Scientist: The target is a DUF4878 domain-containing protein from Flavobacterium: MKQLKLAALALVLSLSLSSCSGNGPEDTAKKFIEYTNQGKFSKAKELSTDKTAAMLGMAEGFAQGKMEEMKEKNKDVKVEITSSEVNEDKATVKFKLTGGENTSGSENQLNLVKVDGEWKVDMNKEGAR

The starting nanobody, numbered sequentially along its chain, is: DVQLVESGGGLVQPGGSLRLSCAASGRTFSTNPMGWFRQAPGKEREFVVAIDWDGETFDAVSLEGRFTISRDNAKNTVYLQINSLRPEDTAVYYCASLDYDFDTDGNFAKLRYYWGQGTLVTVSS

Predicted starting complex, target first:
């Protein structure tokens, strides 16, 4: 019984090296950016650390009077992931926004941490520019 | 850029009042929304109340209006007045600054924030 658990753990480690689908830091970052651009703050909070989710609640309150204007500005925005770096349970994802009225094409950065096996966006001052 | 230092926490009796201060340093205080959050032992950090650059306030409905925020831009300071204190208000209280221009920025992924280190409020008889 215990020997089978150790063998399963070794197999999981091998599979994790070859995994390319879903739930990686790039996918999480892209979804977060898309949700916030669409005003879907409930969905964005699900992809965030508890502290970032709390701050999104404050930001949502202040954005209410401007939300429709911001959605209109963002409707044609494309998110291009340009690179990512992963170090253990931390990740930095770099991206560009193009195609919308309010995009510059400049490179931006989003930081993530892995919490209970899932990547979460972490926008505290260390993760922000 | 921005440093936030909370003060004024301590031990208070139920039914009492307490005033917390948050001294901000940096160039963007008068244009940043500011807010108070709290974190009770074993719980997630929760939003309490916020104030924007022109003095409009927004509070958490579940706190029954017992928490009032104000700002003094000349002193770069934000205050939290807590009235009718209850044992469940025991928490570390954090000041926060929201670095995002809602008038000109169109990308919420550019939103950033700063936290203070917190001040402990203990409500017990």
């Amino acid at each position: 019984m215990k020997q089978l658990k150790l063998a399963a753990l070794a197999l999981v480690l091998s599979l994790s090296l070859s995994s390319c689908s879903g739930n990686g830091p790039e996918d999480t970052a892209k979804k977060f950016i898309e949700y916030t651009n669409q005003g879907k703050f409930s969905k964005a909070k699900e992809l965030s650390t508890d502290k970032t989710a709390a701050m999104l609640g404050m930001a949502e309150g202040f954005a209410q009077g401007k939300m429709e204007e911001m959605k209109e500005k963002n409707k044609d925005v494309k998110v291009e992931i340009t690179s990512s770096e992963v170090n253990e349970d931390k990740a930095t994802v770099k991206f560009k926004l193009t195609g919308g009225e309010n995009t510059s094409g400049s490179e931006n950065q989003l930081n993530l941490v892995k919490v209970d096996g899932e990547w979460k966006v972490d926008m505290n001052k260390e993760g922000a520019r | 850029d921005v440093q936030l230092v909370e003060s004024g926490g301590g031990l208070v009796q139920p039914g009492g009042s307490l005033r917390l201060s948050c001294a901000a340093s940096g160039r963007t205080f008068s244009t940043n929304p500011m807010g108070w959050f709290r974190q009770a032992p074993g719980k997630e950090r929760e939003f309490v109340v916020a104030i924007d650059w022109d003095g409009e306030t927004f509070d958490a409905v579940s706190l029954e209006g017992r928490f009032t925020i104000s700002r003094d831009n000349a002193k770069n300071t934000v205050y939290l007045q807590i009235n009718s204190l209850r044992p469940e208000d025991t928490a570390v209280y954090y000041c926060a600054s929201l670095d995002y221009d809602f008038d000109t920025d169109g990308n919420f992924a550019k939103l950033r924030y700063y936290w203070g280190q917190g001040t402990l409020v203990t409500v017990s008889s």

Every structure and binding outcome here is computed rather than measured.

How does G35->R + L98->F compare with the starting nanobody?

Colleague: It probably underperforms it. Originally, G35 in CDR1 only grazes target M58, while L98 in CDR3 rests against target M55, M58 and A59. The variant has no reliably predicted binding arrangement. The larger side chains may crowd this hydrophobic patch, but neither can be blamed alone.

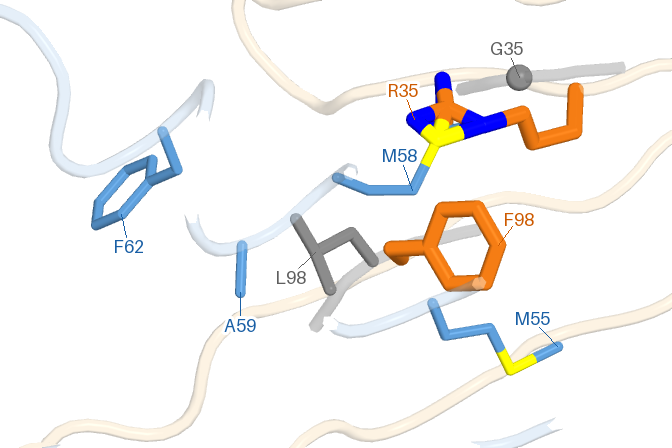
L98->F and G35->R near target M55, M58, A59 and F62, with old side chains gray, new ones orange and target residues blue. Only one of the repeated predictions is pictured each time, with dashes for its possible hydrogen bonds; the text goes by what most predictions agree on, which may be fewer bonds.

Scientist: Would L98->R + G106->A damage the interface?

Colleague: No, binding likely holds about level. The nanobody shifts, and R98 meets target F62 instead of leucine's partners. In CDR3, the backbone hydrogen bond from position 106 moves from target N74 to N37. Binder D1 gains a salt bridge with target R129, while binder D52 leaves F62. These exchanges seem to cancel, and the starting design remains the current lead.

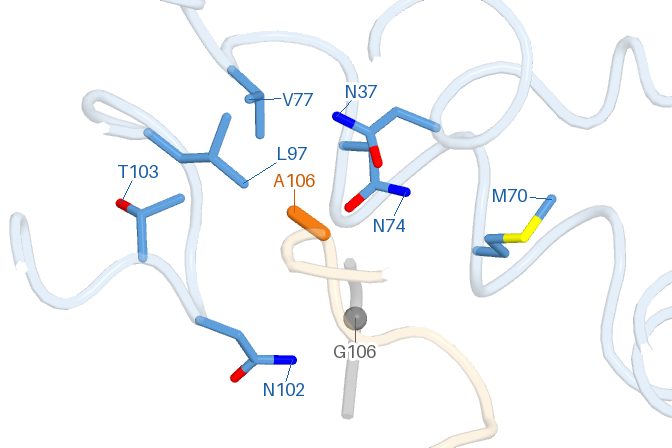
G106->A with target N37, N74, V77 and L97.

Scientist: What would L98->Y + Y113->W do to complex formation?

Colleague: It is predicted to be disfavoured. Besides L98's hydrophobic contacts, the current lead has Y113 in CDR3 hydrogen-bonding to target T52 and the backbone of N124 and K125. The variant cannot be placed with confidence. Both designs with a ring at binder position 98 share this problem, hinting at a poor fit, though each has another substitution.

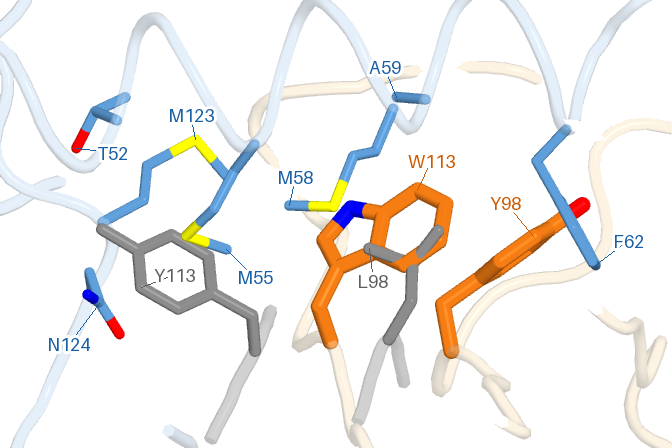
Y113->W and L98->Y with target T52, M55, M58 and N124.

Scientist: How does predicted affinity change with D52->Y + F58->H + G106->P?

Colleague: It rises sharply, and this becomes the current lead. In CDR2, D52 simply touched target F62, whereas Y52 hydrogen-bonds to the backbone of target F62 and G65 and lies along G65 and K66. H58 trades phenylalanine's contact with target G61 for Q64 and G65, hydrogen-bonding to Q64.

P106 moves its backbone hydrogen bond from target N74 to N37 and nestles against target V77, L97, N102 and T103. Alanine also reached N37, so proline's extra packing may matter more than that bond. The nanobody shifts as well, letting binder D54 form a salt bridge with target K66. The credit belongs to the combination.

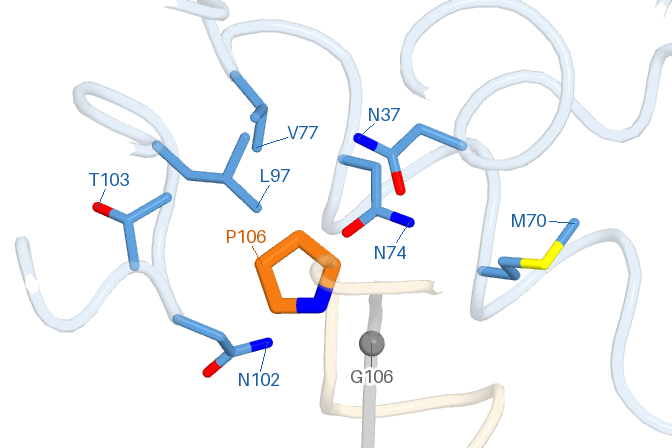
G106->P with target N37, V77, L97, N102 and T103.

Scientist: How does H58->N + Y113->V measure up to the current lead?

Colleague: It probably matches it, so the lead stays. Binder N58 keeps target G65 but loses Q64 and its hydrogen bond. V113 retains tyrosine's contacts with target M55, M58 and E126 and its backbone bond to G127, while releasing K125. Apparently neither that Q64 bond nor a ring at 113 is essential.

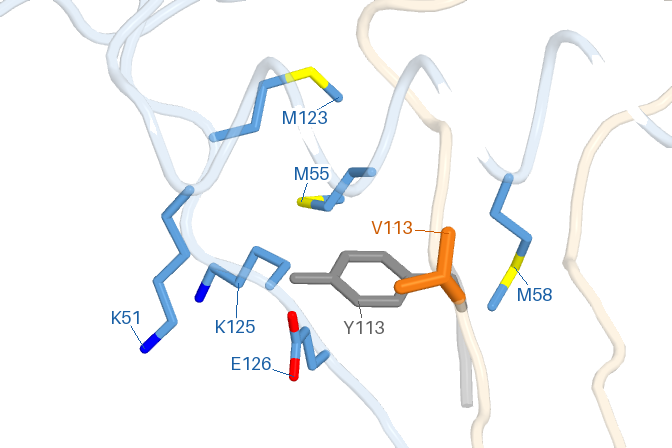
Y113->V with target M55, M58, K125 and E126.

Scientist: Does W53->R + F108->P harm the interface?

Colleague: No, it likely benefits binding, and both substitutions carry forward. Position 53 in CDR2 has no lasting target contact either way. In CDR3, F108 spread across a hydrophobic area including target F32, F41, M55 and L56, while P108 touches just target I33 and T36. Binder F102 now reaches target F41, and binder D103 forms a salt bridge with target K66. Proline may shape the loop so its neighbours sit better, though R53 could contribute indirectly.

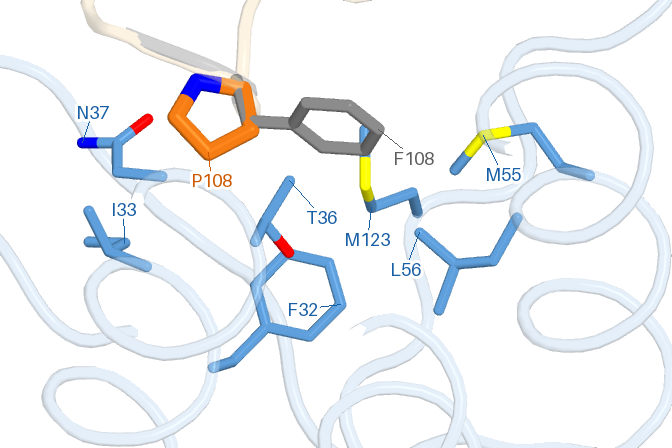
F108->P with target F32, I33, T36 and M55.

Scientist: What is the outlook for the complex with Y52->W + H58->L?

Colleague: Its formation is predicted to be strongly disfavoured. Binder W52 still touches target F62 and K66 but loses tyrosine's hydrogen bonds to the target backbone. Binder L58 keeps target Q64 and loses G65. The salt bridge from binder D54 to target K66 also disappears. This stretch of helix seems to suit polar groups better than added hydrophobic bulk.

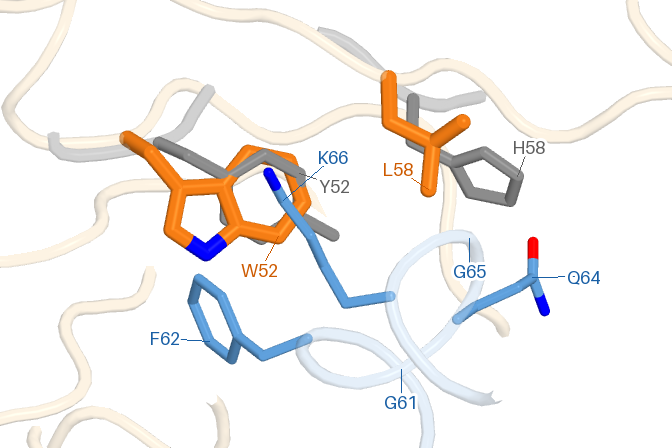
Y52->W and H58->L with target F62, Q64, G65 and K66.

Scientist: Where does D103->N + A109->T take predicted affinity?

Colleague: It falls. Both positions are in CDR3. Neutral N103 stays beside target E69 but gives up the salt bridge to target K66. T109 reproduces alanine's contacts with target F95, L110 and K125. Losing the charge pair is the likelier cause, even though the aspartate sat near the similarly charged E69.

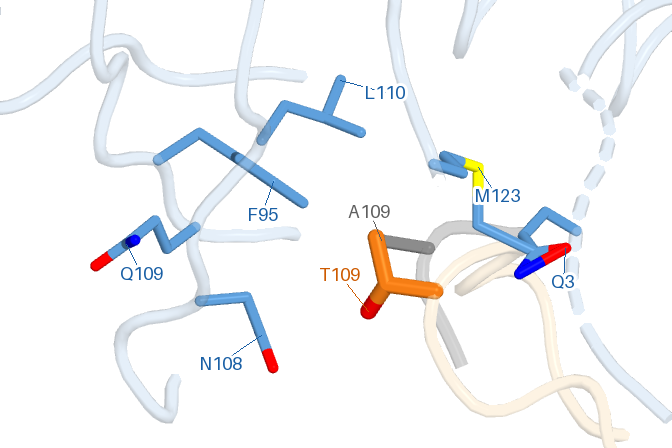
A109->T with target F95, N108, Q109 and L110.

Scientist: How does D103->K + Y114->R fare against the current lead?

Colleague: It probably does far worse. Binder K103 forms a salt bridge with target E69, but puts a positive charge beside aspartate's former partner, target K66. In CDR3, Y114 lay against target G127, whereas R114 merely brushes target R129, another positive residue. Together with the asparagine design, this suggests that pairing with K66 matters more than satisfying E69.

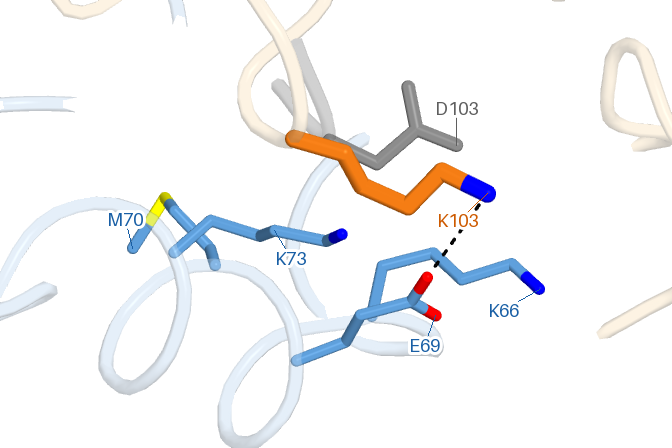
D103->K with target K66, E69, M70 and K73.

Scientist: Would S97->N + P108->L + L111->M weaken the interface?

Colleague: Yes, binding likely suffers. All are in CDR3. Position 97 hardly reaches target M58 either way, and M111 adds target A59 to leucine's contact with M55. L108 keeps target T36 but swaps I33 for F41, while binder F102 loses target F41 and A59. A larger residue at 108 may compete with F102 for that space.

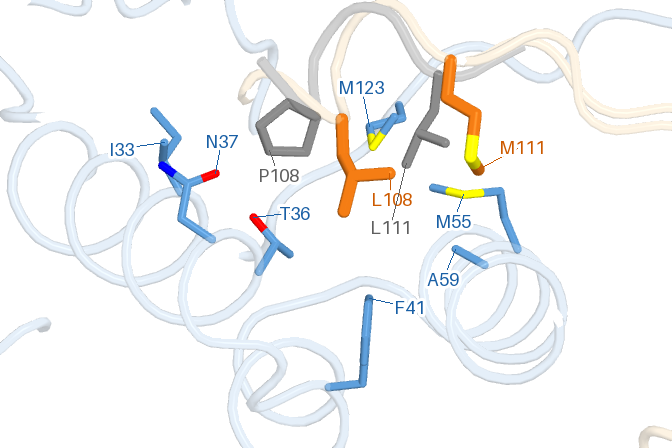
P108->L and L111->M with target I33, T36, F41, M55 and A59.

Scientist: What does K110->E + Y113->I mean for complex formation?

Colleague: It is predicted to be favoured, making this the current lead. Position 110 in CDR3 only skims target N108 with either charge. Binder I113 gives up tyrosine's contacts with the target's K125 to G127 stretch and settles against target M55, M58 and A59. Its branched hydrocarbon plausibly suits those methionines. The smaller valine only held level in another combination, and the charge reversal may contribute here in ways the contacts don't show.

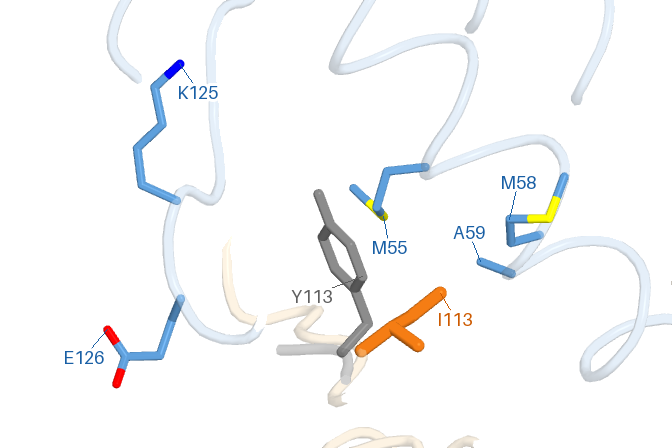
Y113->I with target M55, M58, A59, K125 and E126.

Scientist: What happens to predicted affinity with L98->A + F102->L?

Colleague: It drops. Binder A98 still touches target F62, as leucine did. In CDR3, F102 spanned target F41, A59, F62, A63 and M70, but L102 retains only A59 and F62. Binder D103 also loses its salt bridge to target K66. Leucine is probably too small to fill this hydrophobic site, although shrinking 98 may cost something too.

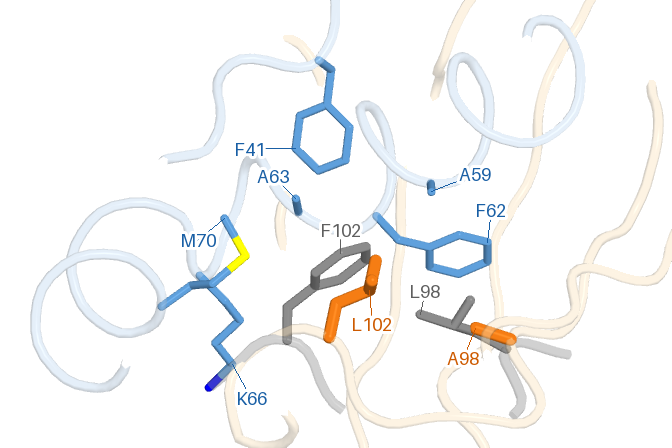
F102->L and L98->A with target F41, A59, F62, A63 and M70.

Scientist: How does P33->L + M34->A rate beside the current lead?

Colleague: It probably falls short. In CDR1, L33 meets target F62 just as proline did, and position 34 remains at the fringe of that ring. Binder F102 loses target F41, but the contacts at the substituted positions don't explain the result.

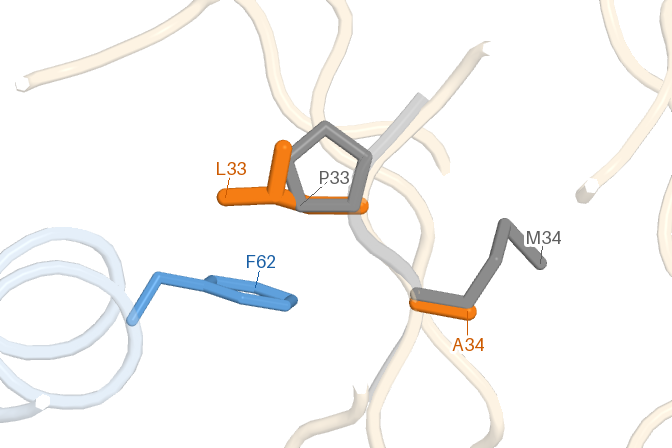
P33->L and M34->A with target F62.

Scientist: Is A96->T + L111->A damaging to the interface?

Colleague: Yes, binding is expected to weaken. In CDR3, T96 adds target M58 to alanine's contact with F62. However, A111 loses leucine's hold on target M55 and A59 and only grazes M123. Binder F102 also leaves target F41 and A59. New hydrogen bonds from binder Y100 and D105 to target K73 apparently cannot make up for the lost hydrophobic packing.

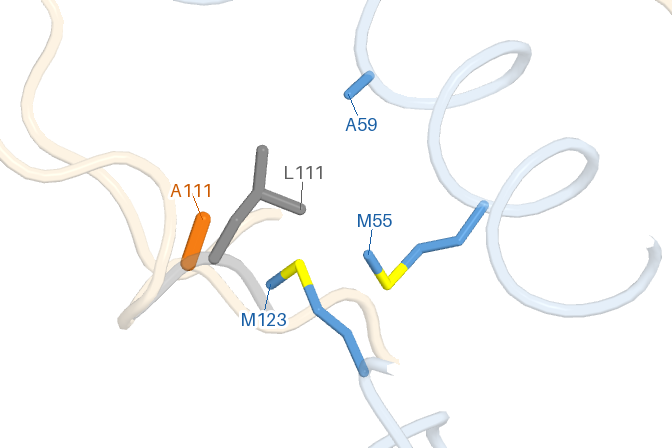
L111->A with target M55, A59 and M123.

Scientist: How would D54->E + Y100->M affect complex formation?

Colleague: It is predicted to be heavily disfavoured. In CDR2, E54 keeps the negative charge but loses the salt bridge to target K66, making no persistent contact. In CDR3, Y100 was only marginally near target N37, and M100 has no regular partner. Binder T104 also loses its backbone hydrogen bond to target N102. Glutamate's extra length may misplace the charge, though tyrosine could also be supporting its loop.

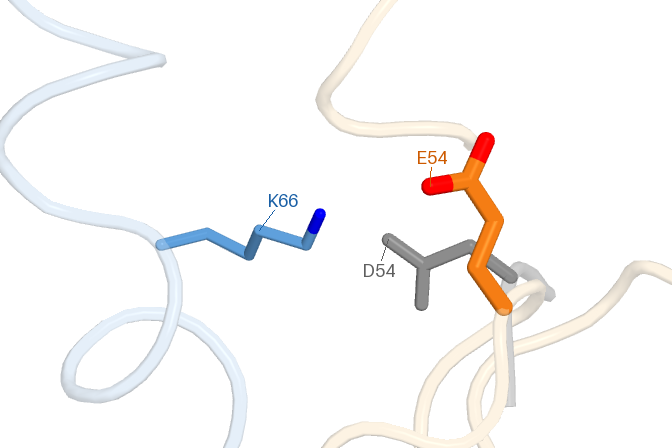
D54->E with target K66.

Scientist: Which way does predicted affinity go with D54->N + R112->K?

Colleague: It goes down. Binder N54 keeps aspartate's size but, lacking its charge, loses the salt bridge to target K66. In CDR3, K112 contacts target G127, where arginine only skirted target M123 and E126. Binder F102 again leaves target F41 and A59. Both replacements at 54 suggest that length and charge matter together, though neither appears alone.

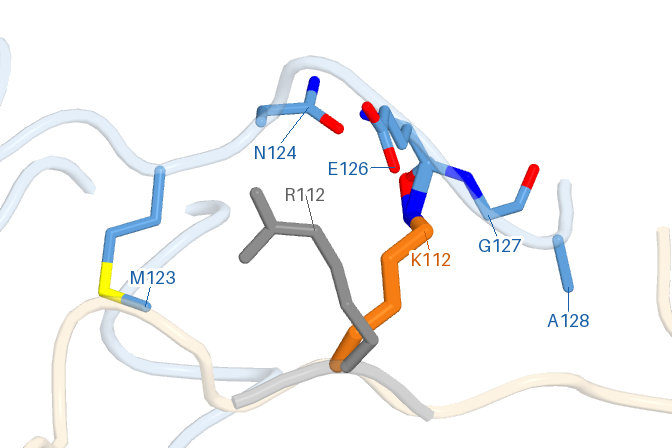
R112->K with target M123, E126 and G127.

Scientist: How does P108->A + R112->K compare with the current lead?

Colleague: It probably underperforms it. Binder A108 keeps target T36 and gains a backbone hydrogen bond to N37, but loses proline's contacts with target F32 and I33. Binder K112 leaves arginine's glancing contacts for target K125, and binder F102 slips off target F41 and A59. Proline's rigidity may help position the loop, but both K112 designs show that slip, so lysine could be responsible.

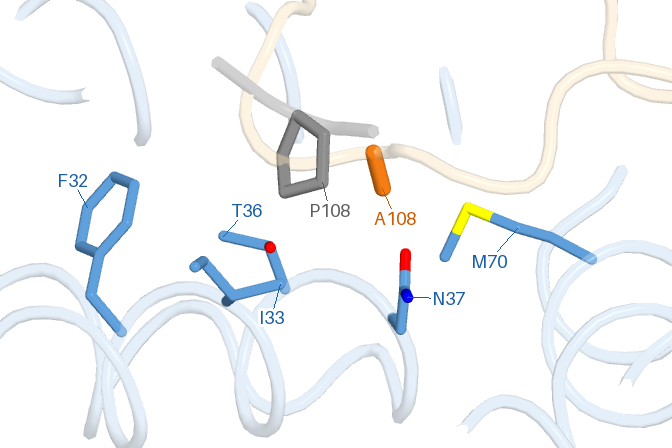
P108->A with target F32, I33, T36 and N37.

Scientist: Which design comes out best overall?

Colleague: The one carrying D52->Y + W53->R + F58->H + G106->P + F108->P + K110->E + Y113->I. It is predicted to bind far better than the start, with a confidently modelled interface.

Its sequence is: DVQLVESGGGLVQPGGSLRLSCAASGRTFSTNPMGWFRQAPGKEREFVVAIYRDGETHDAVSLEGRFTISRDNAKNTVYLQINSLRPEDTAVYYCASLDYDFDTDPNPAELRIYWGQGTLVTVSS

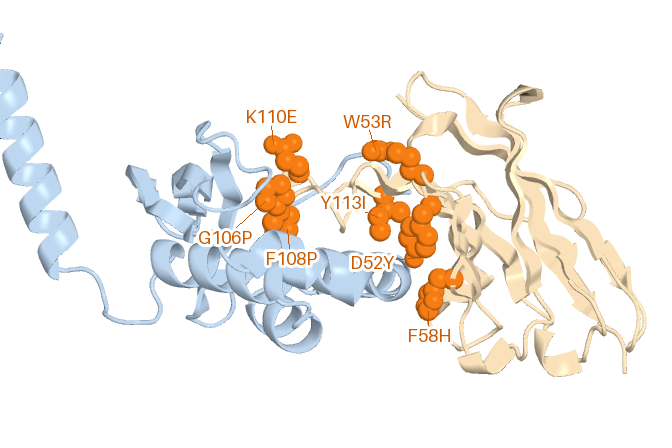
The whole final complex, with the target pale blue, the binder pale orange and side chains that differ from the start as orange spheres.

Scientist: What does this target want from a binder?

Colleague: The predictions favour hydrophobic cover over its helices, bordered by well-placed polar groups, though paired substitutions leave individual contributions uncertain. Binder F102 supplies a large ring among target F41, A59, F62 and M70. Binder L111 and I113 provide aliphatic side chains for the patch around target M55, while binder P33, F37 and L98 surround target F62.

At the edge, the predictions favour binder Y52 for hydrogen bonds to the target backbone, and short acidic side chains at binder 54 and 103 for target K66. Binder 58 accepts histidine or asparagine. Prolines at binder 106 and 108 fit compactly, the first near target N37 and L97, the second against target F32, I33 and T36.

The changes to avoid, on these predictions, are aromatic rings at binder 98, tryptophan at 52 paired with leucine at 58, smaller residues at 102 or 111, replacing proline at 108, and lengthening, neutralising or reversing the acidic side chains facing target K66.